# Editing a nanobody against a nuclear transport factor 2 family protein

The target is a nuclear transport factor 2 family protein from Acidimicrobiia, and the binder is a nanobody (VHH).

Target sequence: MTTDTTTTTTPAVDTSVVDAYLATWNETDPAARAELIERSLGADLWYRDPMLEADGLEAYDAMIAAVQAQFPGLVMRRTSDVDAHRDLVRFTWALDAPGAEPTIAGLDVAKFDADGRLHRIIGFVGEDVPGR

Starting nanobody: QVQLVESGGGLVQPRGSLRLSCAASGFTVGSSIMSWYRQAPGKEREMVSTIIGHSNFTNYSDSVKGRFTISRDNAKNTVYLHMNSLKPEDTAVYYCNAIHGSSGPWGQGTQVTVSS

Modelled complex:
């Protein structure tokens, strides 16, 4: 009988942290957004997508606020299950805004730090990004 | 050196049309979030329209929807605001803004005045 259950070295990640991260895009109250950021993102955050970048949480918060100003009423939502292995996750998302068309869709790959927060986030944008 | 330069403002009669231009240098409009804002005397600056170059996603404030159109010319590295059916309420300084990376520049603004 094989008993190789004790050699798993990567702890299971808490995928609900992904939804807290996505909620930062939706939260317009600065204090409430700061709480979501602290819950979901590590202090050494490295965020990159095709158009935006942020290093650290202060820069990230300013980036979100700037995007929210350009897209009043934006709604970010996850459109797939969170696919996880080791300390990595992958998921798709959609962003809608009142009076805006079409919906923007994309895919993120992210990495947890040792404290269970996301500290590397890499985004791709495209209408052909597959969901599951 | 990142810059945005607006042009095309002026005095126009009600129901008239104008095209504003925002020429970018030091970065590519097609990889940026480009926006038009406006500020009327005594008012806060407000978003008018936004275009995301990667997906050609566009957004408009309710006050201009159906009358204004934002567009992009990648070859000229320029974003336009086509304003039709202008009203006295559209009188403002119009600013172009870019987000590229963590933040981006504002232009100096161009005055649009719609006569009464």

The target's site spans a loop and strand at Pro50 to Glu53, a helix end at Ala66 to Pro72, a loop at Pro98 to Thr103, and strand residues Ile104 and Val125. Numbering is sequential along each chain, without an antibody scheme.

All structures and binding effects here are computed, and none has been tested experimentally. Each step edits the parent, meaning the best design so far. Residues belong to the nanobody unless marked as the target's.

## Step 1: Ser32 to Met, Gly101 to Asn

Problem: Rate this pair as positive, negative or null for predicted affinity.

Solution: Negative, most likely, so the parent stays. In CDR1, Ser32 only grazes target Met51, while Gly101 in CDR3 forms backbone hydrogen bonds with target Met51 and Glu53. The variant cannot be placed reliably. Either larger side chain might crowd this strand edge.

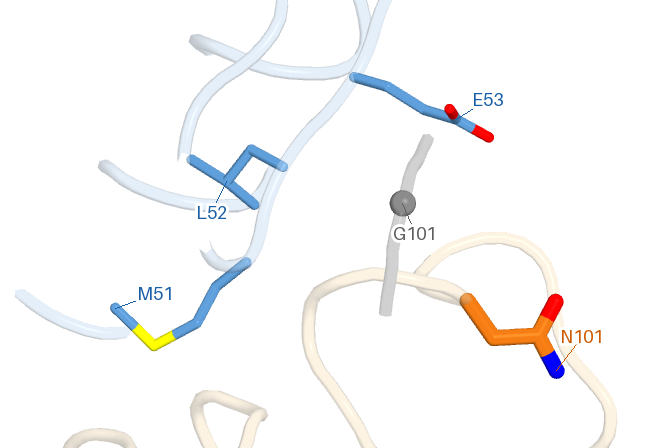
Gly101 to Asn, overlaid on the parent's pose, with the old residue gray, the new one orange and target Met51, Leu52 and Glu53 blue. The close-ups each come from a single predicted structure, whose polar contacts are dashed; the description keeps to bonds found in a majority of the models.

## Step 2: Asn97 to Ser

Problem: Would this edit be expected to mature affinity?

Solution: No, predicted affinity stays about flat, and the parent remains. Asn97 in CDR3 hydrogen-bonds to target Gln70, whereas the shorter serine makes no lasting contact. Asn59 also loses its bond to that glutamine's backbone. These bonds seem dispensable here, perhaps because Gln70 has other partners.

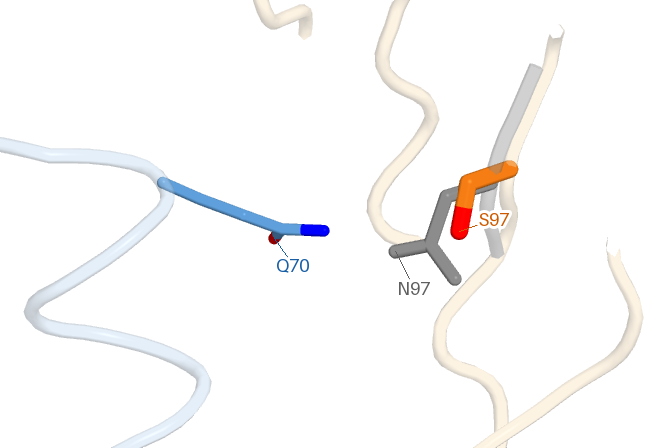
Asn97 to Ser beside target Gln70.

## Step 3: Phe57 to Thr

Problem: Does this edit reduce predicted binding?

Solution: No, it increases it, and Thr57 enters the parent. In CDR2, Phe57 rests against target Phe71, Ala100 and Ile104. Threonine keeps the last two, adds target Glu101 and Pro102, and hydrogen-bonds to the Pro102 backbone. Neighboring Thr58 gains a backbone bond with target Glu101.

Positions 57 and 33 both lose touch with target Phe71, but the smaller, polar residue probably compensates by letting CDR2 settle against the target loop.

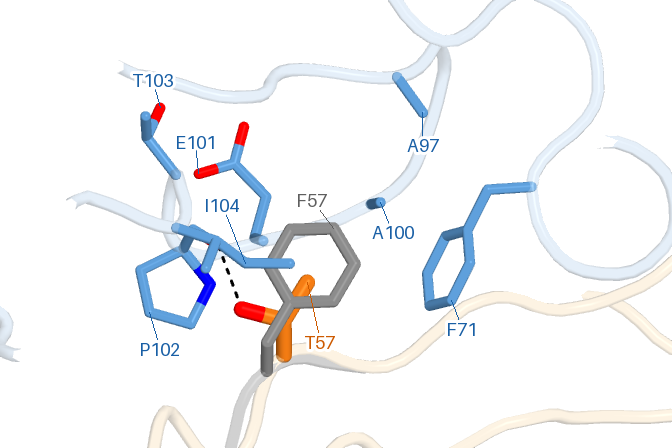
Phe57 to Thr among target Phe71, Ala100 to Pro102, and Ile104.

## Step 4: Thr50 to Leu, Asn59 to Asp

Problem: Please say whether this pair tends to improve or spoil modelled binding.

Solution: It tends to spoil it badly, and neither edit is kept. Both CDR2 residues touch target Phe71, and Asn59 also meets target Ala100 and bonds to the target Gln70 backbone. The variant has no dependable pose. Leucine adds bulk and aspartate cannot donate a side-chain hydrogen bond, so either could be responsible.

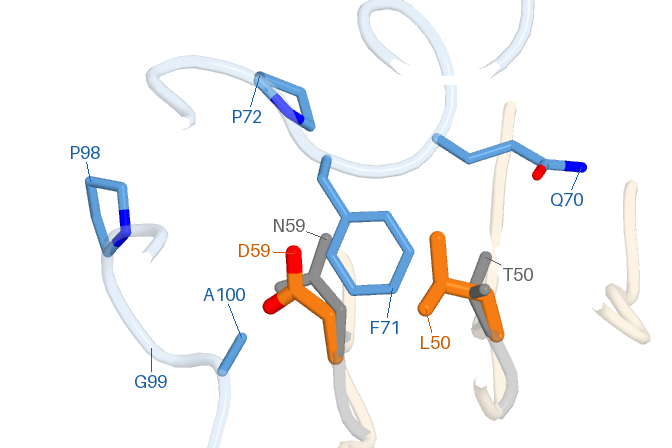
Thr50 to Leu and Asn59 to Asp, overlaid on the parent's pose near target Gln70, Phe71 and Ala100.

## Step 5: Ser31 to Gly, Gly53 to Ser

Problem: Which is predicted to bind more tightly, this variant or the parent?

Solution: Neither; they look equivalent, so the parent stands. Before and after, position 31 in CDR1 brushes target Pro50 and Met51, and position 53 in CDR2 brushes target Met51. Such marginal spots appear to accept exchanges between small residues.

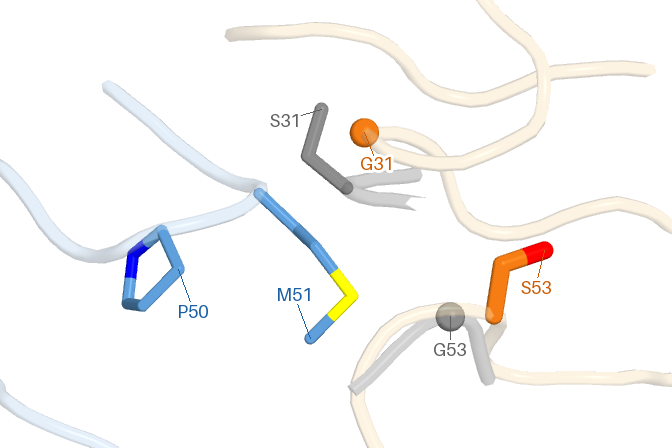
Ser31 to Gly and Gly53 to Ser beside target Pro50 and Met51.

## Step 6: Thr50 to Leu

Problem: What is this edit's predicted effect on binding?

Solution: Negative, and strongly so; it is dropped. Thr50 lies against target Phe71, and with leucine no credible complex emerges. This edit alone suffices for a loss like that in step 4. An aromatic neighbor might seem to invite leucine, but the space is probably too tight.

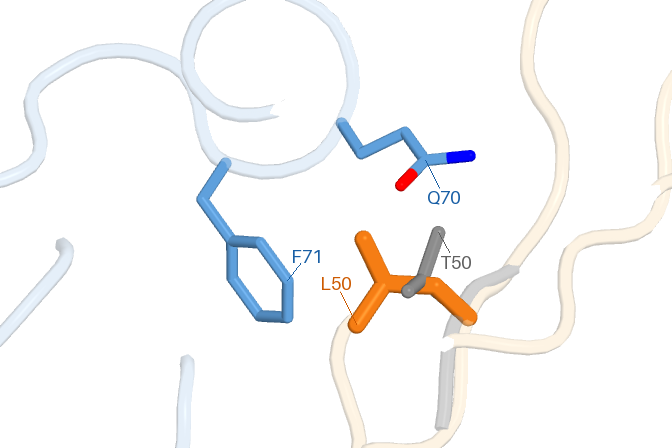
Thr50 to Leu, overlaid on the parent's pose by target Gln70 and Phe71.

## Step 7: Ser31 to Leu, Ser35 to Lys

Problem: Rate these edits as positive, negative or null for predicted affinity.

Solution: Strongly negative, most likely, and both are discarded. Ser31 skims target Pro50 and Met51, while Ser35, also in CDR1, hydrogen-bonds to target Gln70. The variant's placement is uncertain. A long, charged lysine may not fit where serine meets the glutamine, though leucine could also contribute.

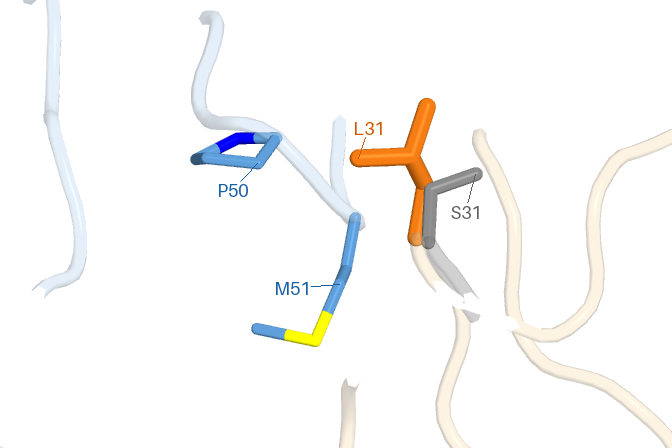
Ser31 to Leu, overlaid on the parent's pose near target Pro50 and Met51.

## Step 8: Ser32 to Tyr, Thr50 to Gln

Problem: Would this pair count as affinity-maturing in the model?

Solution: No, it sharply erodes predicted affinity, so the parent stays. Ser32 sits lightly by target Met51 and Thr50 against target Phe71; the variant finds no trustworthy pose. Glutamine is polar but longer than threonine, which fits a size limit at 50, although the tyrosine prevents a clean conclusion.

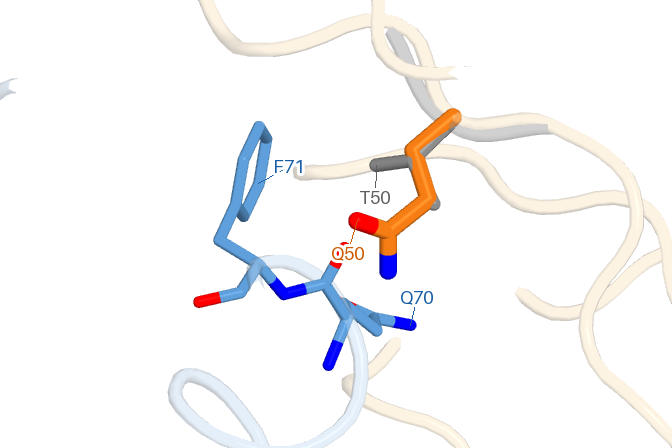
Thr50 to Gln, overlaid on the parent's pose by target Gln70 and Phe71.

## Step 9: Ser102 to Asn

Problem: Does this edit reduce modelled binding?

Solution: No, predicted binding holds, and the parent is unchanged. Ser102 in CDR3 touches target Glu53 and shares a backbone hydrogen bond with it. Asparagine keeps only the touch. Asn97 also loses its bond to target Gln70, and Ile99 its contacts with target Ala66 and Gln70. The contacts do not explain why these losses cost so little.

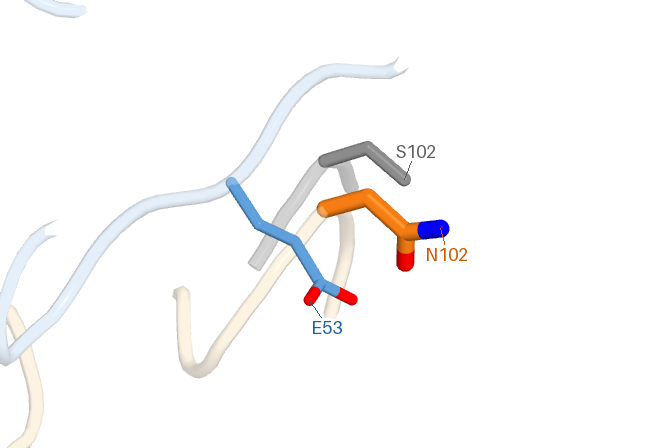
Ser102 to Asn beside target Glu53.

## Step 10: Thr57 to Ser, Asn59 to Asp

Problem: Could you say whether these edits tend to improve or spoil predicted binding?

Solution: They tend to spoil it severely and are rejected. Thr57 nestles against target Ala100 to Pro102 and Ile104, and Asn59 bonds to the target Gln70 backbone. No reliable pose remains. Serine gives up a methyl group, while aspartate may put negative charge beside a backbone carbonyl. Neither is tested alone.

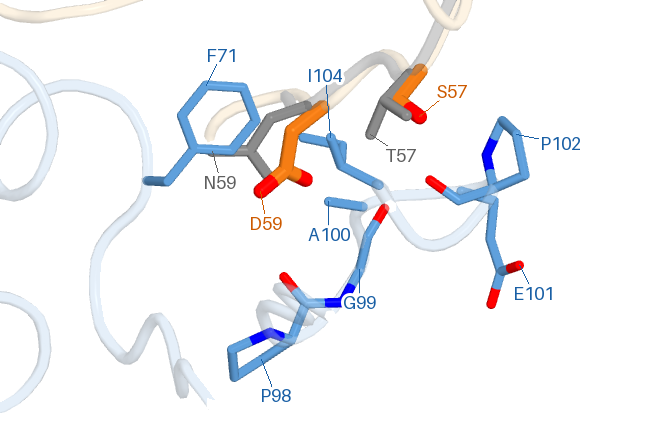
Thr57 to Ser and Asn59 to Asp, overlaid on the parent's pose near target Phe71, Ala100 to Pro102, and Ile104.

## Step 11: Ser102 to Pro

Problem: Compare this variant with the parent: which is expected to bind more tightly?

Solution: The parent, by a wide margin, so it stays. Ser102 has a backbone bond with target Glu53, while the proline variant cannot be positioned convincingly. Proline lacks an amide hydrogen, but asparagine loses that bond at little cost in step 9. Distortion of CDR3 by the rigid ring is therefore the likelier cause.

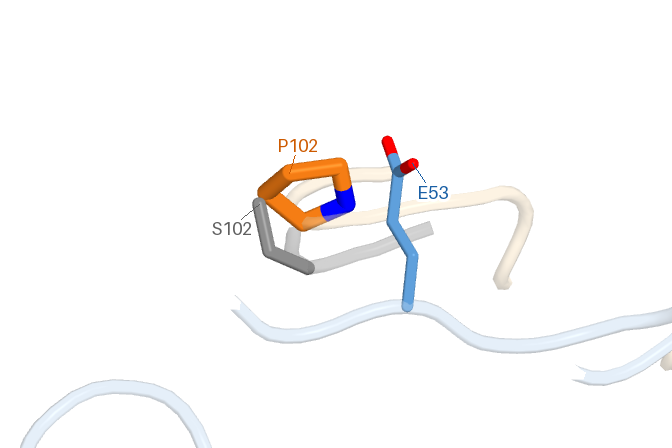
Ser102 to Pro beside target Glu53.

## Step 12: His54 to Trp, Thr58 to Ser

Problem: What is this pair's predicted effect on binding?

Solution: Negative, and neither edit is retained. His54 in CDR2 contacts target Pro50, Met51 and Val125; tryptophan trades Pro50 for target Gly126. Ser58 preserves the backbone bond with target Glu101. The large ring may fit awkwardly, or threonine's branching may help shape the loop, but the contacts do not decide.

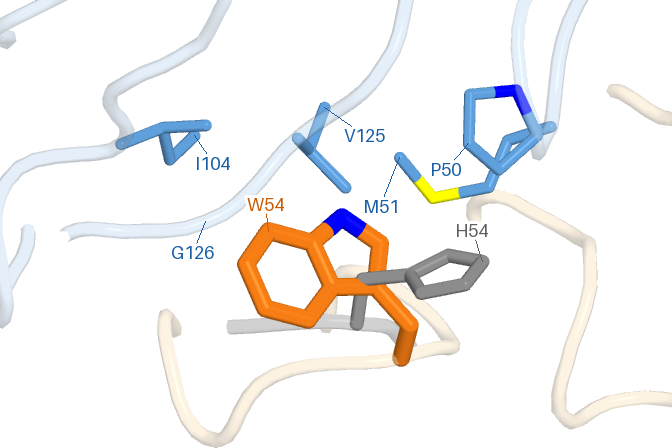
His54 to Trp among target Pro50, Met51, Val125 and Gly126.

## Step 13: Thr50 to His, Gly53 to Ser

Problem: Rate this combination as positive, negative or null for predicted affinity.

Solution: Very negative, most likely, so the parent continues. Thr50 abuts target Phe71, Gly53 grazes target Met51, and the variant yields no convincing complex. Because Ser53 is tolerated in step 5, suspicion falls on histidine, another larger residue at 50.

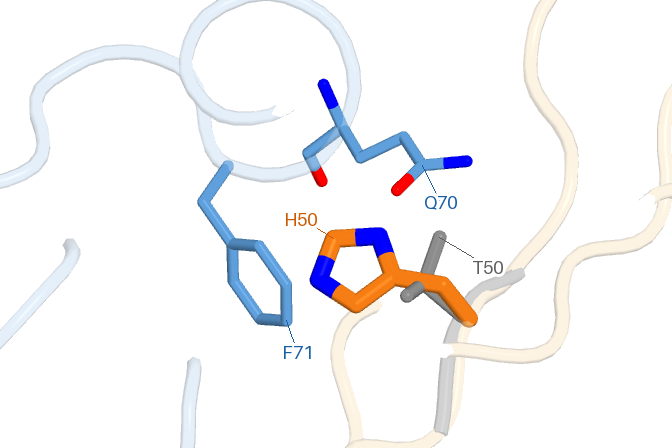
Thr50 to His, overlaid on the parent's pose by target Gln70 and Phe71.

## Step 14: His54 to Pro, Gly104 to Asn

Problem: Would these edits be expected to mature affinity?

Solution: Yes, they raise predicted affinity, and both enter the parent. Pro54 keeps histidine's contacts with target Met51 and Val125 but leaves target Pro50. Position 104 in CDR3 has no persistent target contact as either residue. Compact, nonpolar proline may suit this patch and stiffen CDR2, yet an indirect effect of Asn104 cannot be excluded.

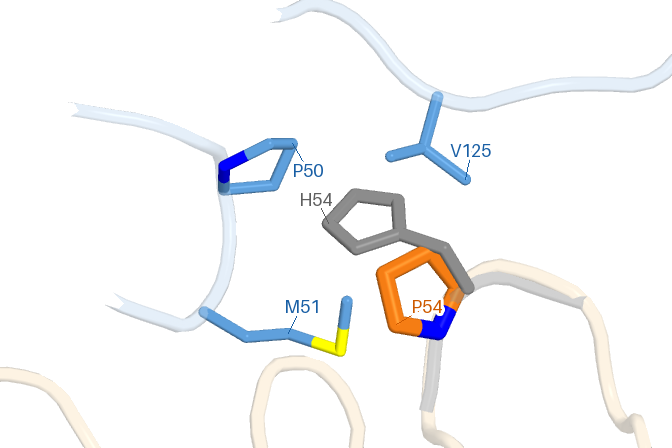
His54 to Pro among target Pro50, Met51 and Val125.

## Step 15: Ser32 to Phe

Problem: Does this edit reduce predicted binding?

Solution: Yes, greatly, and it is set aside. Ser32 makes only slight contact with target Met51, yet phenylalanine leaves the pose unresolved. Together with the methionine and tyrosine variants, this suggests little room at 32. A light contact need not mean an empty pocket.

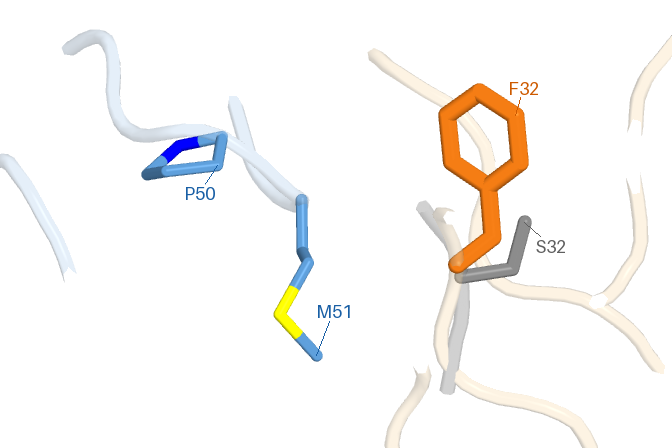
Ser32 to Phe near target Pro50 and Met51.

## Step 16: Ser55 to Asn, Gly101 to Ser

Problem: Please tell me whether this pair tends to improve or spoil modelled binding.

Solution: It tends to spoil it, so the parent stays. In CDR2, Ser55 skims target Pro102, Ile104 and Val125, whereas asparagine skims target Pro102 and Gly126. Ser101 retains glycine's backbone bond with target Met51 and also touches and hydrogen-bonds to target Glu53. These added contacts do not explain the decline. The loop may prefer glycine's flexibility, or Asn55 may be the cost.

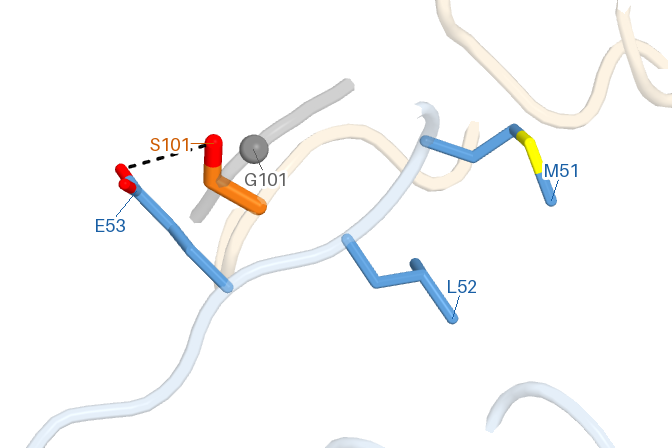
Gly101 to Ser beside target Met51, Leu52 and Glu53.

## Step 17: Ile52 to Leu, Ile99 to Leu

Problem: Which is predicted to bind more tightly, the variant or the parent?

Solution: The variant, by far, and it becomes the parent. Leu52 in CDR2 meets the same target residues as isoleucine: Met51, Phe71 and Ile104. Leu99 in CDR3 keeps target Ala66 and Gln70 and adds target Val67. Moving the side-chain branch outward may improve the hydrophobic fit without adding volume, though neither edit can take sole credit.

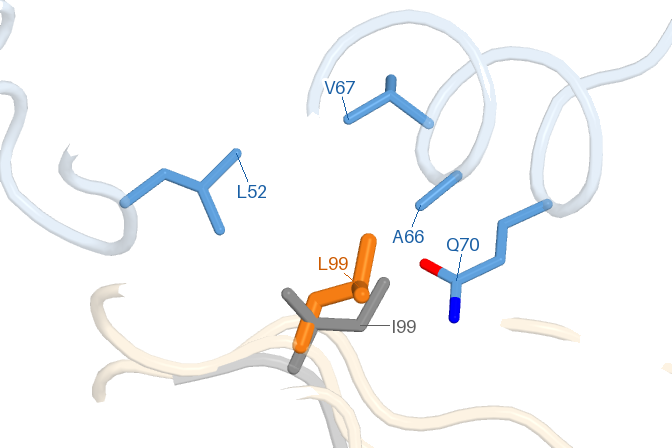
Ile99 to Leu among target Leu52, Ala66, Val67 and Gln70.

## Step 18: Ser32 to Ala, His100 to Val

Problem: How do these edits affect predicted binding?

Solution: Neutral, so they are not carried forward. Position 32 still brushes target Met51, and position 100 in CDR3 still brushes target Met51 and Leu52. Alanine's acceptance suggests that small size matters more at 32 than a hydroxyl group.

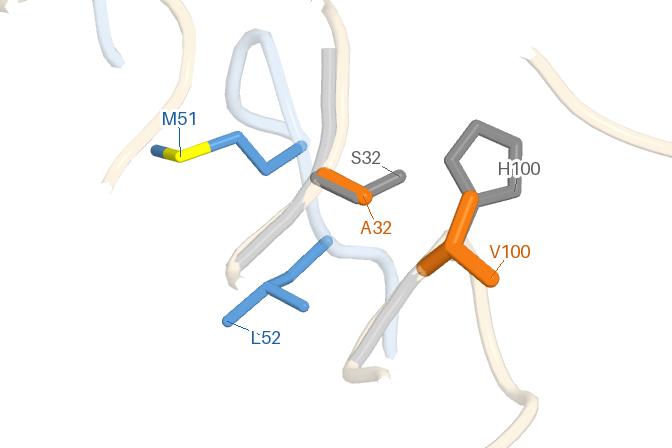
Ser32 to Ala and His100 to Val near target Met51 and Leu52.

## The resulting design

The best design is the step 17 variant, carrying Ile52 to Leu, His54 to Pro, Phe57 to Thr, Ile99 to Leu and Gly104 to Asn. It is predicted to bind far better than the starting nanobody, with a confidently modelled interface.

Final sequence: QVQLVESGGGLVQPRGSLRLSCAASGFTVGSSIMSWYRQAPGKEREMVSTILGPSNTTNYSDSVKGRFTISRDNAKNTVYLHMNSLKPEDTAVYYCNALHGSSNPWGQGTQVTVSS

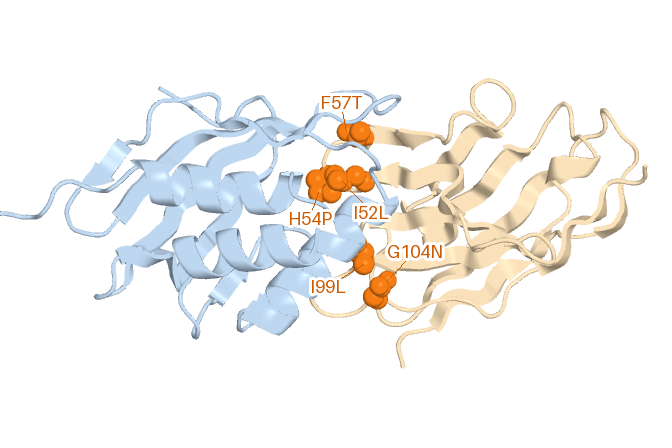
The whole final complex, with the target pale blue, the nanobody pale orange and side chains that differ from the start as orange spheres.

## What this target wants from a binder

The predictions favor compact nonpolar side chains on the hydrophobic surfaces: Ile33, Leu52 and Pro54 around target Met51, with Leu52 also reaching target Phe71 and Ile104, and Leu99 against the target helix. Framework residues Tyr37 and Met47 cover target Gln70 and Pro72, respectively.

They also favor small, neutral hydrogen-bonding residues. Ser35 and Asn97 bond to target Gln70, though the latter is replaceable, and Thr50 and Asn59 bond to its backbone. Thr57, the only isolated gain, engages the target loop at Pro102, while the backbones of Thr58 and Gly101 pair with target Glu101 and with target Met51 and Glu53, respectively.

The clearest things to avoid are bulk at 32 or 50 and proline at 102. Lys35, Trp54, Asp59 and replacements for Gly101 appear only in pairs with poorer predicted binding, so they warrant caution without individual blame.